# Side-chain chemistry at a minibinder interface with SepF

A protein surface that mixes aromatic, aliphatic and polar groups poses a problem of fit: a binder must shield the nonpolar parts from water without crowding them or stranding a charge. Here that surface belongs to the cell division protein SepF from Acholeplasmataceae, and the binder is a 70-residue miniprotein. All structures and effects on binding described below come from computational prediction, not from experiment.

Target sequence: MARKGFKFTEYKDLTGKQKKKSRSLLTSYDRMKYYTVSYGTEAEIFDIANFVLSGRPVLANFNDIPSKEANQMLSFLAGVVYATEGEICQISDTLFLFARKEEYEDGSLYQYIQDTK

Starting binder: SIEEMSLEEIEELFREGLENGNREDIRDALKAALERPEESDGDSEEARELFLSFAREVASHKSPRVFSDQ

Backbone model:
Amino acid sequence: MARKGFKFTEYKDLTGKQKKKSRSLLTSYDRMKYYTVSYGTEAEIFDIANFVLSGRPVLANFNDIPSKEANQMLSFLAGVVYATEGEICQISDTLFLFARKEEYEDGSLYQYIQDTK
Amino acid sequence: SIEEMSLEEIEELFREGLENGNREDIRDALKAALERPEESDGDSEEARELFLSFAREVASHKSPRVFSDQ
């Protein structure tokens, strides 16, 4: 019952074998955007927000800017993540994962988070 | 059109969304502010300021724990 309006032709055209392979290749982790924050500008906040609001996980690397500037950006991005019912996960001192709640549903992001601990 | 909401309409959508706890309205207001065309009427700077203000306000009122994995 939940397939009305689903992009049936893109996924459904695959054979059963191809569907298994495609499913393992099209996890939320596989679609994750790696983003290097270079300047700490508002434009970079907008870039990350656009990815998150459109449903792509973002792994943002803040290594190249001061921690205080990075935390300032995180304060704005927390509001964006809230609007998508998502989470911000700190992977390391300078790596943060931003994703909508739906992106966590296949378990791949949780697996990644566990693997990096 | 619907994608050409005035800044006043965007702010109203945000305020109602925040007051009612309607995350879809909050998200739509954030998107409208962020995607506003800048060349035609010169209010894109104000729209971006609204976006940042909205995001900060959401974080202060409905803030998820940023450190949920800390």

The starting binder lays its second and third helices against a largely helical face of SepF, where target F46, F76 and Y82 lie among small residues such as A49, G79 and A83. Each round alters the best design so far, called the reference, and is compared with it. Changes are always made in the binder.

## Round 1. Positions 34 and 38

With L to F at position 34 and E to M at position 38, predicted binding moves downward. In the reference, binder L34 on the second helix rests against target F46, A49 and N50, while the loop residue E38 has no lasting contact. The variant cannot be placed reliably on the target, and this round alone cannot apportion the loss between the changes.

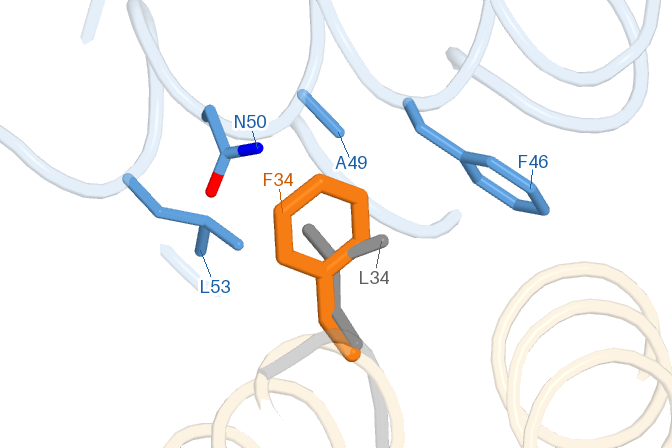
L to F at position 34, overlaid on the earlier pose near target F46, A49, N50 and L53, with the old side chain gray, the new one orange and target residues blue. The close-ups each come from a single predicted structure, whose polar contacts are dashed; the text counts only contacts that most of the models share.

## Round 2. Position 34

On its own, L to F at position 34 appears detrimental to predicted binding. The leucine's packing on target F46, A49 and N50 gives way to an uncertain pose, so this change could account for round 1 by itself. Phenylalanine is also hydrophobic, but its broad, rigid ring may not fit the space that leucine occupies.

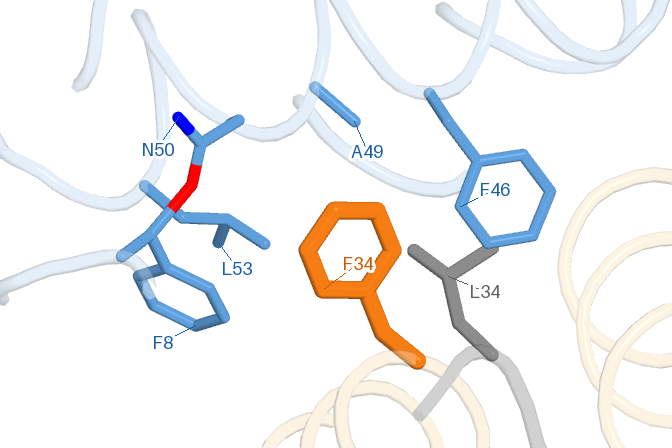
L to F at position 34, with target F46, A49, N50 and L53.

## Round 3. Position 38

For E to M at position 38, computed affinity probably stays level with the reference. Neither glutamate nor methionine makes a steady contact with the target from this loop. Exchanging a charge for a nonpolar group presumably matters little where there is nothing to pair with or cover.

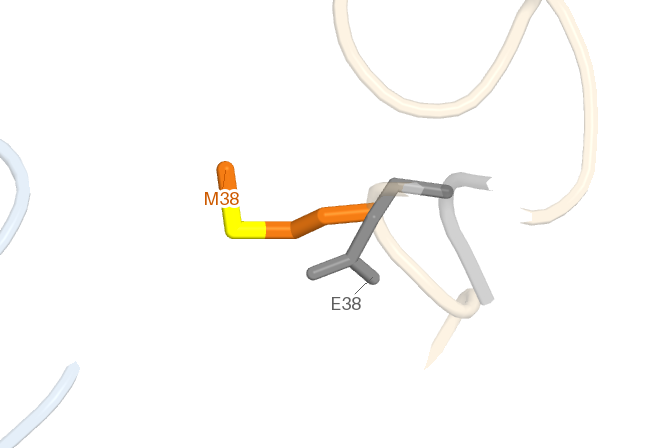
E to M at position 38, with the old binder overlaid on the new pose and no target residue near enough to draw.

## Round 4. Position 34

It seems from the prediction that the variant with L to M at position 34 binds less strongly than the reference. No dependable pose emerges to compare with the leucine's seat on target F46, A49 and N50. Methionine is close to leucine in volume but longer, unbranched and more flexible, which suggests that shape matters here as well as size.

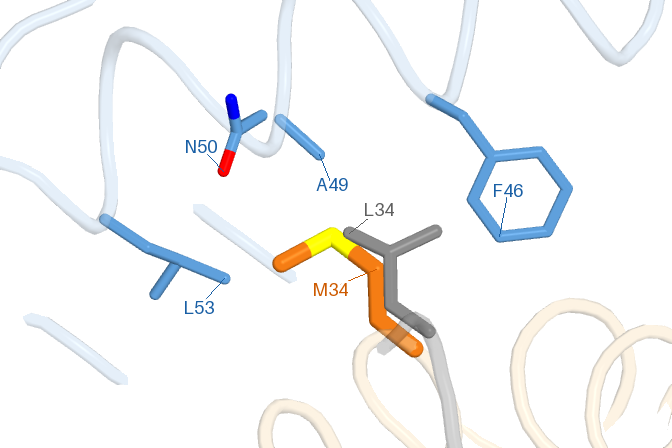
L to M at position 34, with target F46, A49, N50 and L53.

## Round 5. Positions 27 and 34

The binder with R to A at position 27 and L to F at position 34 is predicted to underperform the reference. Alanine removes most of a second-helix side chain that lies against target A83, and the variant's placement is again unresolved. Since binder F34 is unfavorable by itself, we learn only that the alanine does not rescue it.

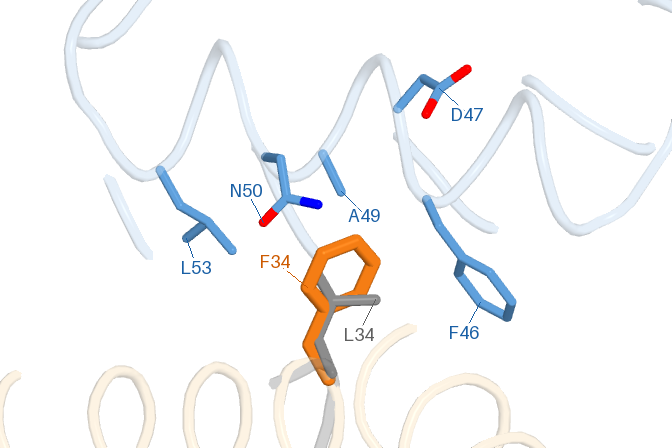
L to F at position 34, overlaid on the earlier pose near target F46, D47, A49, N50 and L53.

## Round 6. Position 34

Change L to I at position 34 and the modelled binder ends up binding much like the reference, which is retained. Isoleucine meets the same target residues, F46, A49 and N50. Its tolerance, set against the results for phenylalanine and methionine, suggests that this patch suits a compact, branched aliphatic group.

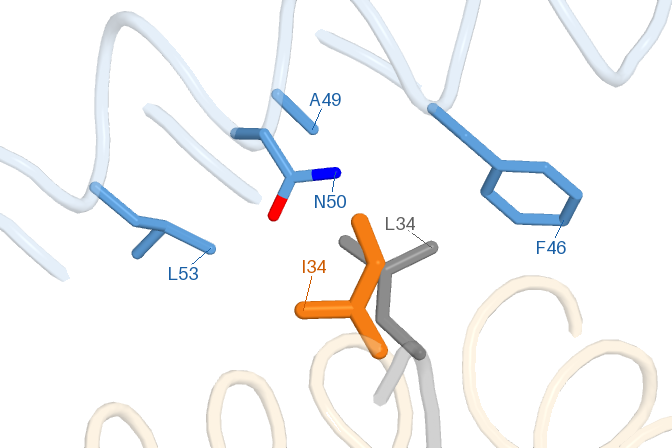
L to I at position 34, with target F46, A49, N50 and L53.

## Round 7. Positions 23 and 52

With R to K at position 23 and L to N at position 52, predicted binding falls steeply. In the reference, binder R23 on the second helix hydrogen-bonds to target Y82 and forms a salt bridge with E85. Binder L52, on the third helix, nestles among target E42, I45, F46 and F76.

The variant has no trustworthy pose. Lysine keeps the charge but loses arginine's flat array of hydrogen-bond donors, while asparagine brings a polar amide into mostly nonpolar surroundings. Either or both could be responsible.

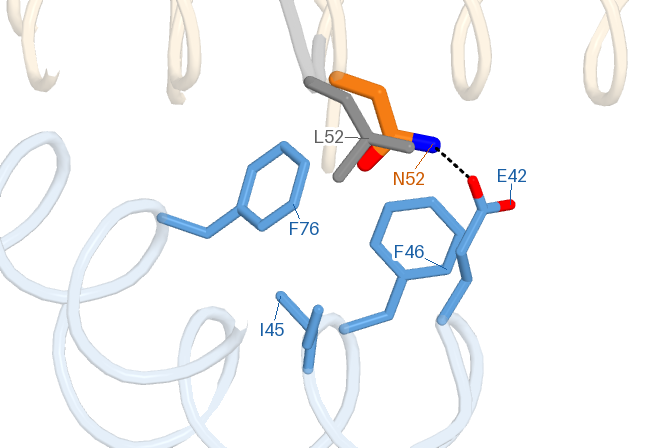
L to N at position 52, with target E42, I45, F46 and F76.

## Round 8. Position 55

A to E at position 55 appears severely detrimental to computed binding. The methyl group of binder A55, on the third helix, sits against target F76, whereas the glutamate variant finds no convincing placement. Where helices approach this closely, a longer side chain probably lacks room, and a buried carboxylate would also pay for shedding its water.

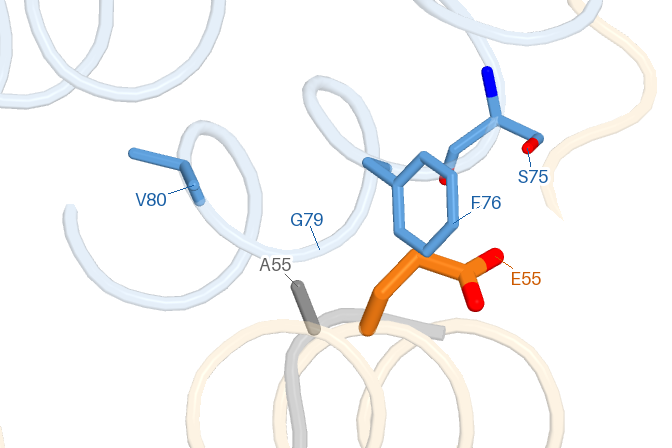
A to E at position 55, overlaid on the earlier pose near target S75, F76, G79 and V80.

## Round 9. Positions 31 and 56

With K to Q at position 31 and R to K at position 56, predicted affinity probably rises above the reference. On the second helix, binder K31 lies against target L53, which Q31 only grazes. On the third, K56 keeps the contact that R56 makes with target F76. Elsewhere, the hydrogen bond from binder R23 shifts to the backbone of target Y82.

These small differences do not clearly explain the gain, and neither change can be credited separately. Both are carried forward in the new reference.

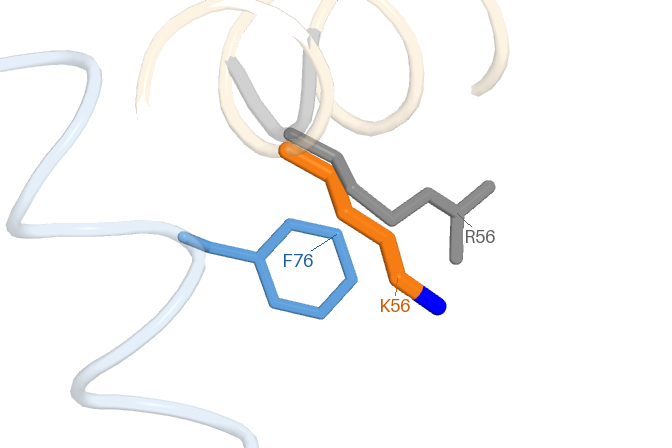
R to K at position 56, with target F76.

## Round 10. Position 52

The variant with L to W at position 52 seems, in the prediction, to bind far less strongly than the reference. Leucine fits among target E42, I45, F46 and F76, but with tryptophan the arrangement of the complex becomes uncertain. The large indole ring probably exceeds the space available, so hydrophobicity alone does not appear sufficient.

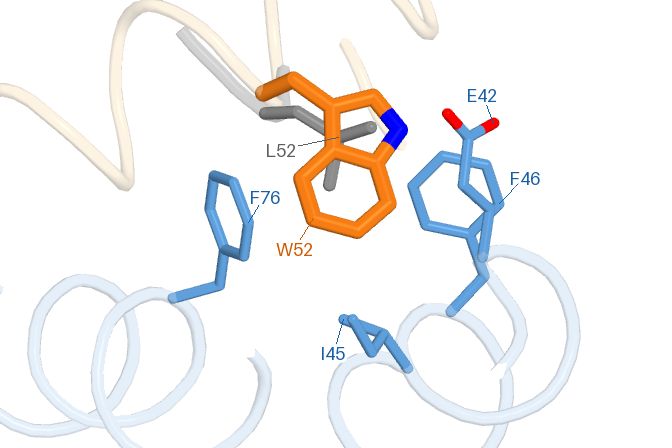
L to W at position 52, with target E42, I45, F46 and F76.

## Round 11. Positions 23 and 26

The binder with R to V at position 23 and I to H at position 26 is expected to fall short of the reference. Binder R23 reaches target Y82 and E85, while I26, a helical turn away, just brushes target A83. The variant's pose is unresolved. Valine cannot reproduce the arginine's hydrogen bond to the Y82 backbone, and histidine adds polarity beside a methyl group, but their effects cannot be separated.

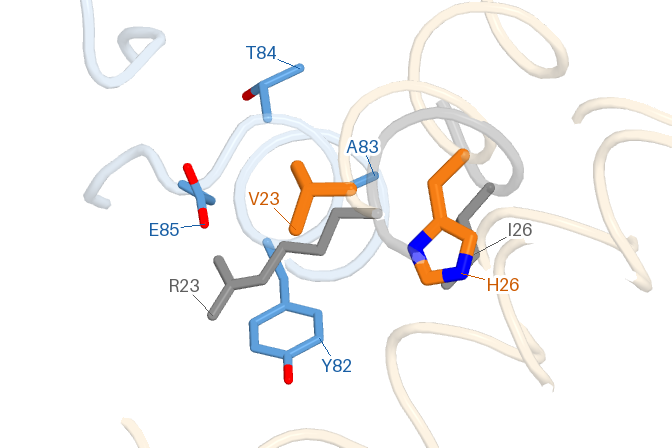
R to V at position 23 and I to H at position 26, with target Y82, A83, T84 and E85.

## Round 12. Position 34

Substituting L to E at position 34 yields a much weaker predicted binder. The contacts with target F46, A49 and N50 are replaced by no reliable pose. The loss exceeds those seen with phenylalanine or methionine, plausibly because glutamate adds the cost of burying a charge to that of a poor fit.

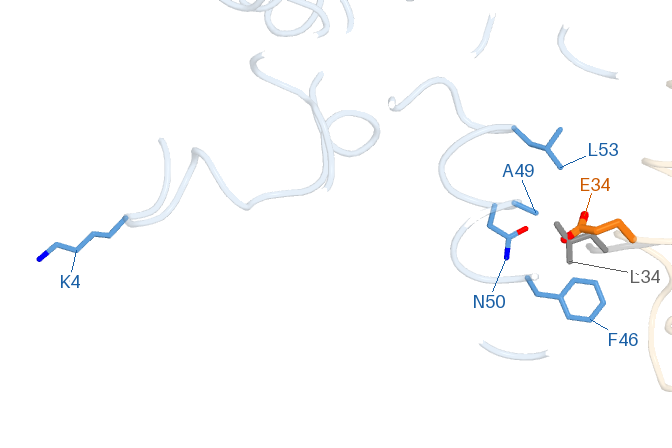
L to E at position 34, with target K4, F46, A49, N50 and L53.

## Round 13. Positions 34 and 52

With L to M at position 34 and L to F at position 52, computed binding declines. Binder M34 retains target F46, A49 and N50 and reaches L53, while F52 retains target E42, I45, F46 and F76. Binder F67 also gains contact with target A70 and N71.

The contacts do not account for the decline, a reminder that touching more residues need not mean fitting better. Methionine is already unfavorable in round 4, so the phenylalanine's own effect remains unknown.

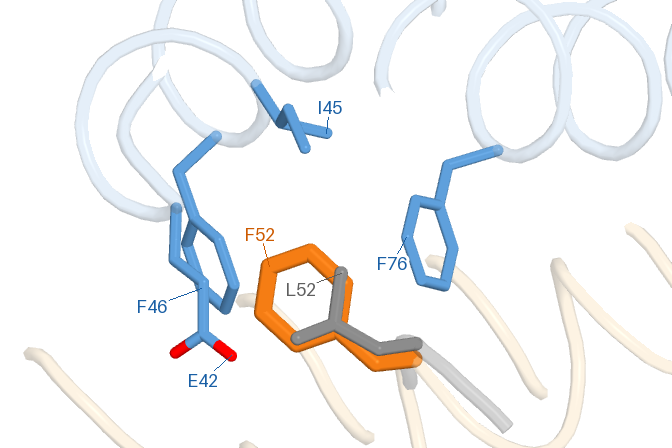
L to F at position 52, with target E42, I45, F46 and F76.

## Round 14. Positions 27 and 55

Together, R to W at position 27 and A to M at position 55 appear highly damaging to predicted binding. Binder R27 and A55 rest on target A83 and F76 respectively, and their replacements leave the complex without a credible pose. Crowding at position 55 would agree with round 8, even though methionine is uncharged, but the bulky tryptophan may also contribute.

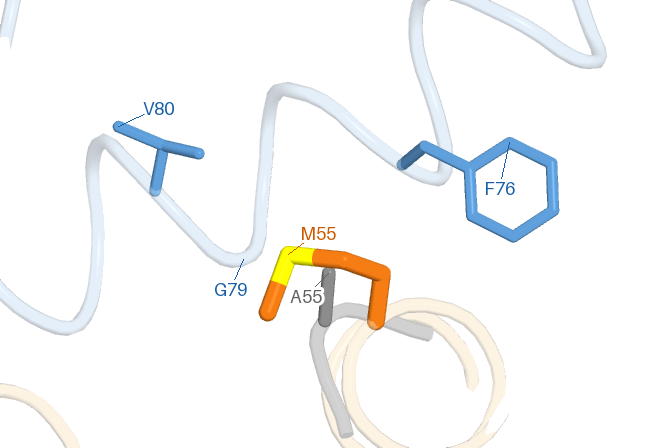
A to M at position 55, with target F76, G79 and V80.

## Round 15. Position 56

For K to F at position 56, modelled affinity probably remains close to the reference, and lysine is kept. Both side chains lie against target F76, as arginine does in the starting design. Tolerance of both a flexible cation and an aromatic ring suggests a partly exposed position with room to spare.

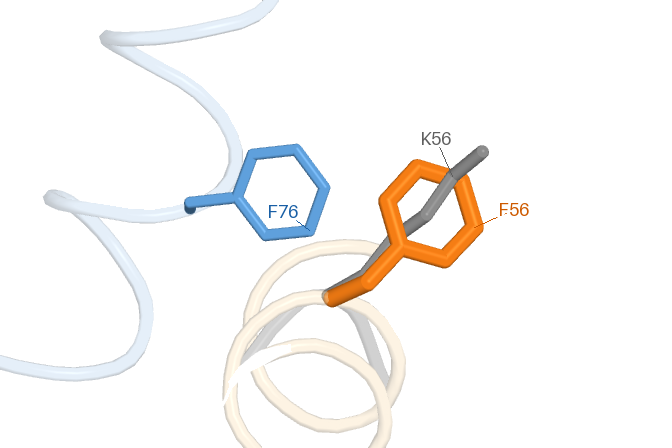
K to F at position 56, with target F76.

## Round 16. Position 30

The prediction suggests that the variant with L to I at position 30 binds more weakly than the reference. Binder L30, on the second helix, lightly touches target G79, V80 and A83, and isoleucine no longer reaches V80. Binder A59 also loses target A78, although binder Q31 settles onto target L53.

Isoleucine branches nearer the backbone and may disturb how the helices sit together. The exchange tolerated at position 34 is therefore not neutral everywhere.

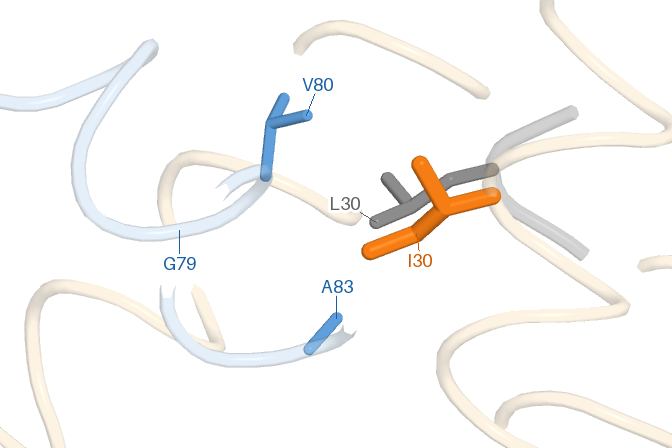
L to I at position 30, with target G79, V80 and A83.

## Round 17. Position 69

The binder with D to N at position 69 is predicted to outbind the reference by a wide margin, and the change is kept. Binder D69, in the C-terminal tail, has no persistent target contact. N69 forms a backbone-to-backbone hydrogen bond with target Q90, hydrogen-bonds to T116 and the backbone of I91, and lies against I91. Binder P64 gains target V81, Y82 and I88, while binder A59 and F67 release target A78 and L74 respectively.

Asparagine resembles aspartate in size but is neutral, and its amide can both donate and accept hydrogen bonds. This probably lets the tail settle along the target's strand without burying a charge.

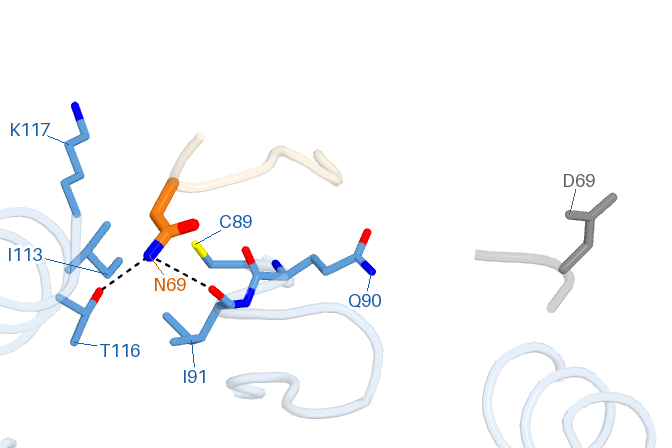
D to N at position 69, with the old binder overlaid on the new pose near target Q90, I91, I113 and T116.

## The resulting design

The best design overall comes from round 17 and carries K to Q at position 31, R to K at position 56 and D to N at position 69. Its predicted binding is far better than that of the starting binder, and its interface is modelled with confidence.

Final binder: SIEEMSLEEIEELFREGLENGNREDIRDALQAALERPEESDGDSEEARELFLSFAKEVASHKSPRVFSNQ

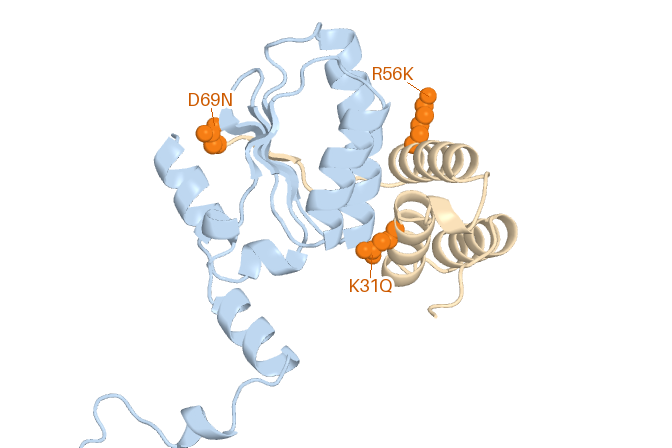
The final complex, with the target pale blue, the binder pale orange and the side chains that differ from the start as orange spheres.

## What the predictions favor

On the helical face of SepF, the predictions favor closely fitted nonpolar side chains. Binder position 34 suits leucine or isoleucine against target F46, A49 and N50. Leucine is the best residue tried at positions 30 and 52, and alanine at position 55 against target F76. Binder F51 covers target F46, A49 and V80, and R23 engages target Y82 and E85, although neither is varied alone. Positions 38 and 56 appear more permissive.

The tail supplies a second attachment by pairing with the target's strand. Binder R65 and F67 make backbone hydrogen bonds with target I88, F67 also bonds to Q90, and R65 forms a salt bridge with target E87. At position 69, the predictions strongly favor a neutral amide over a carboxylate.

The substitutions to avoid are phenylalanine or methionine at position 34, isoleucine at 30 and, above all, tryptophan at 52 and glutamate at 34 or 55, where bulk or charge is expected to disrupt the close packing of the helices.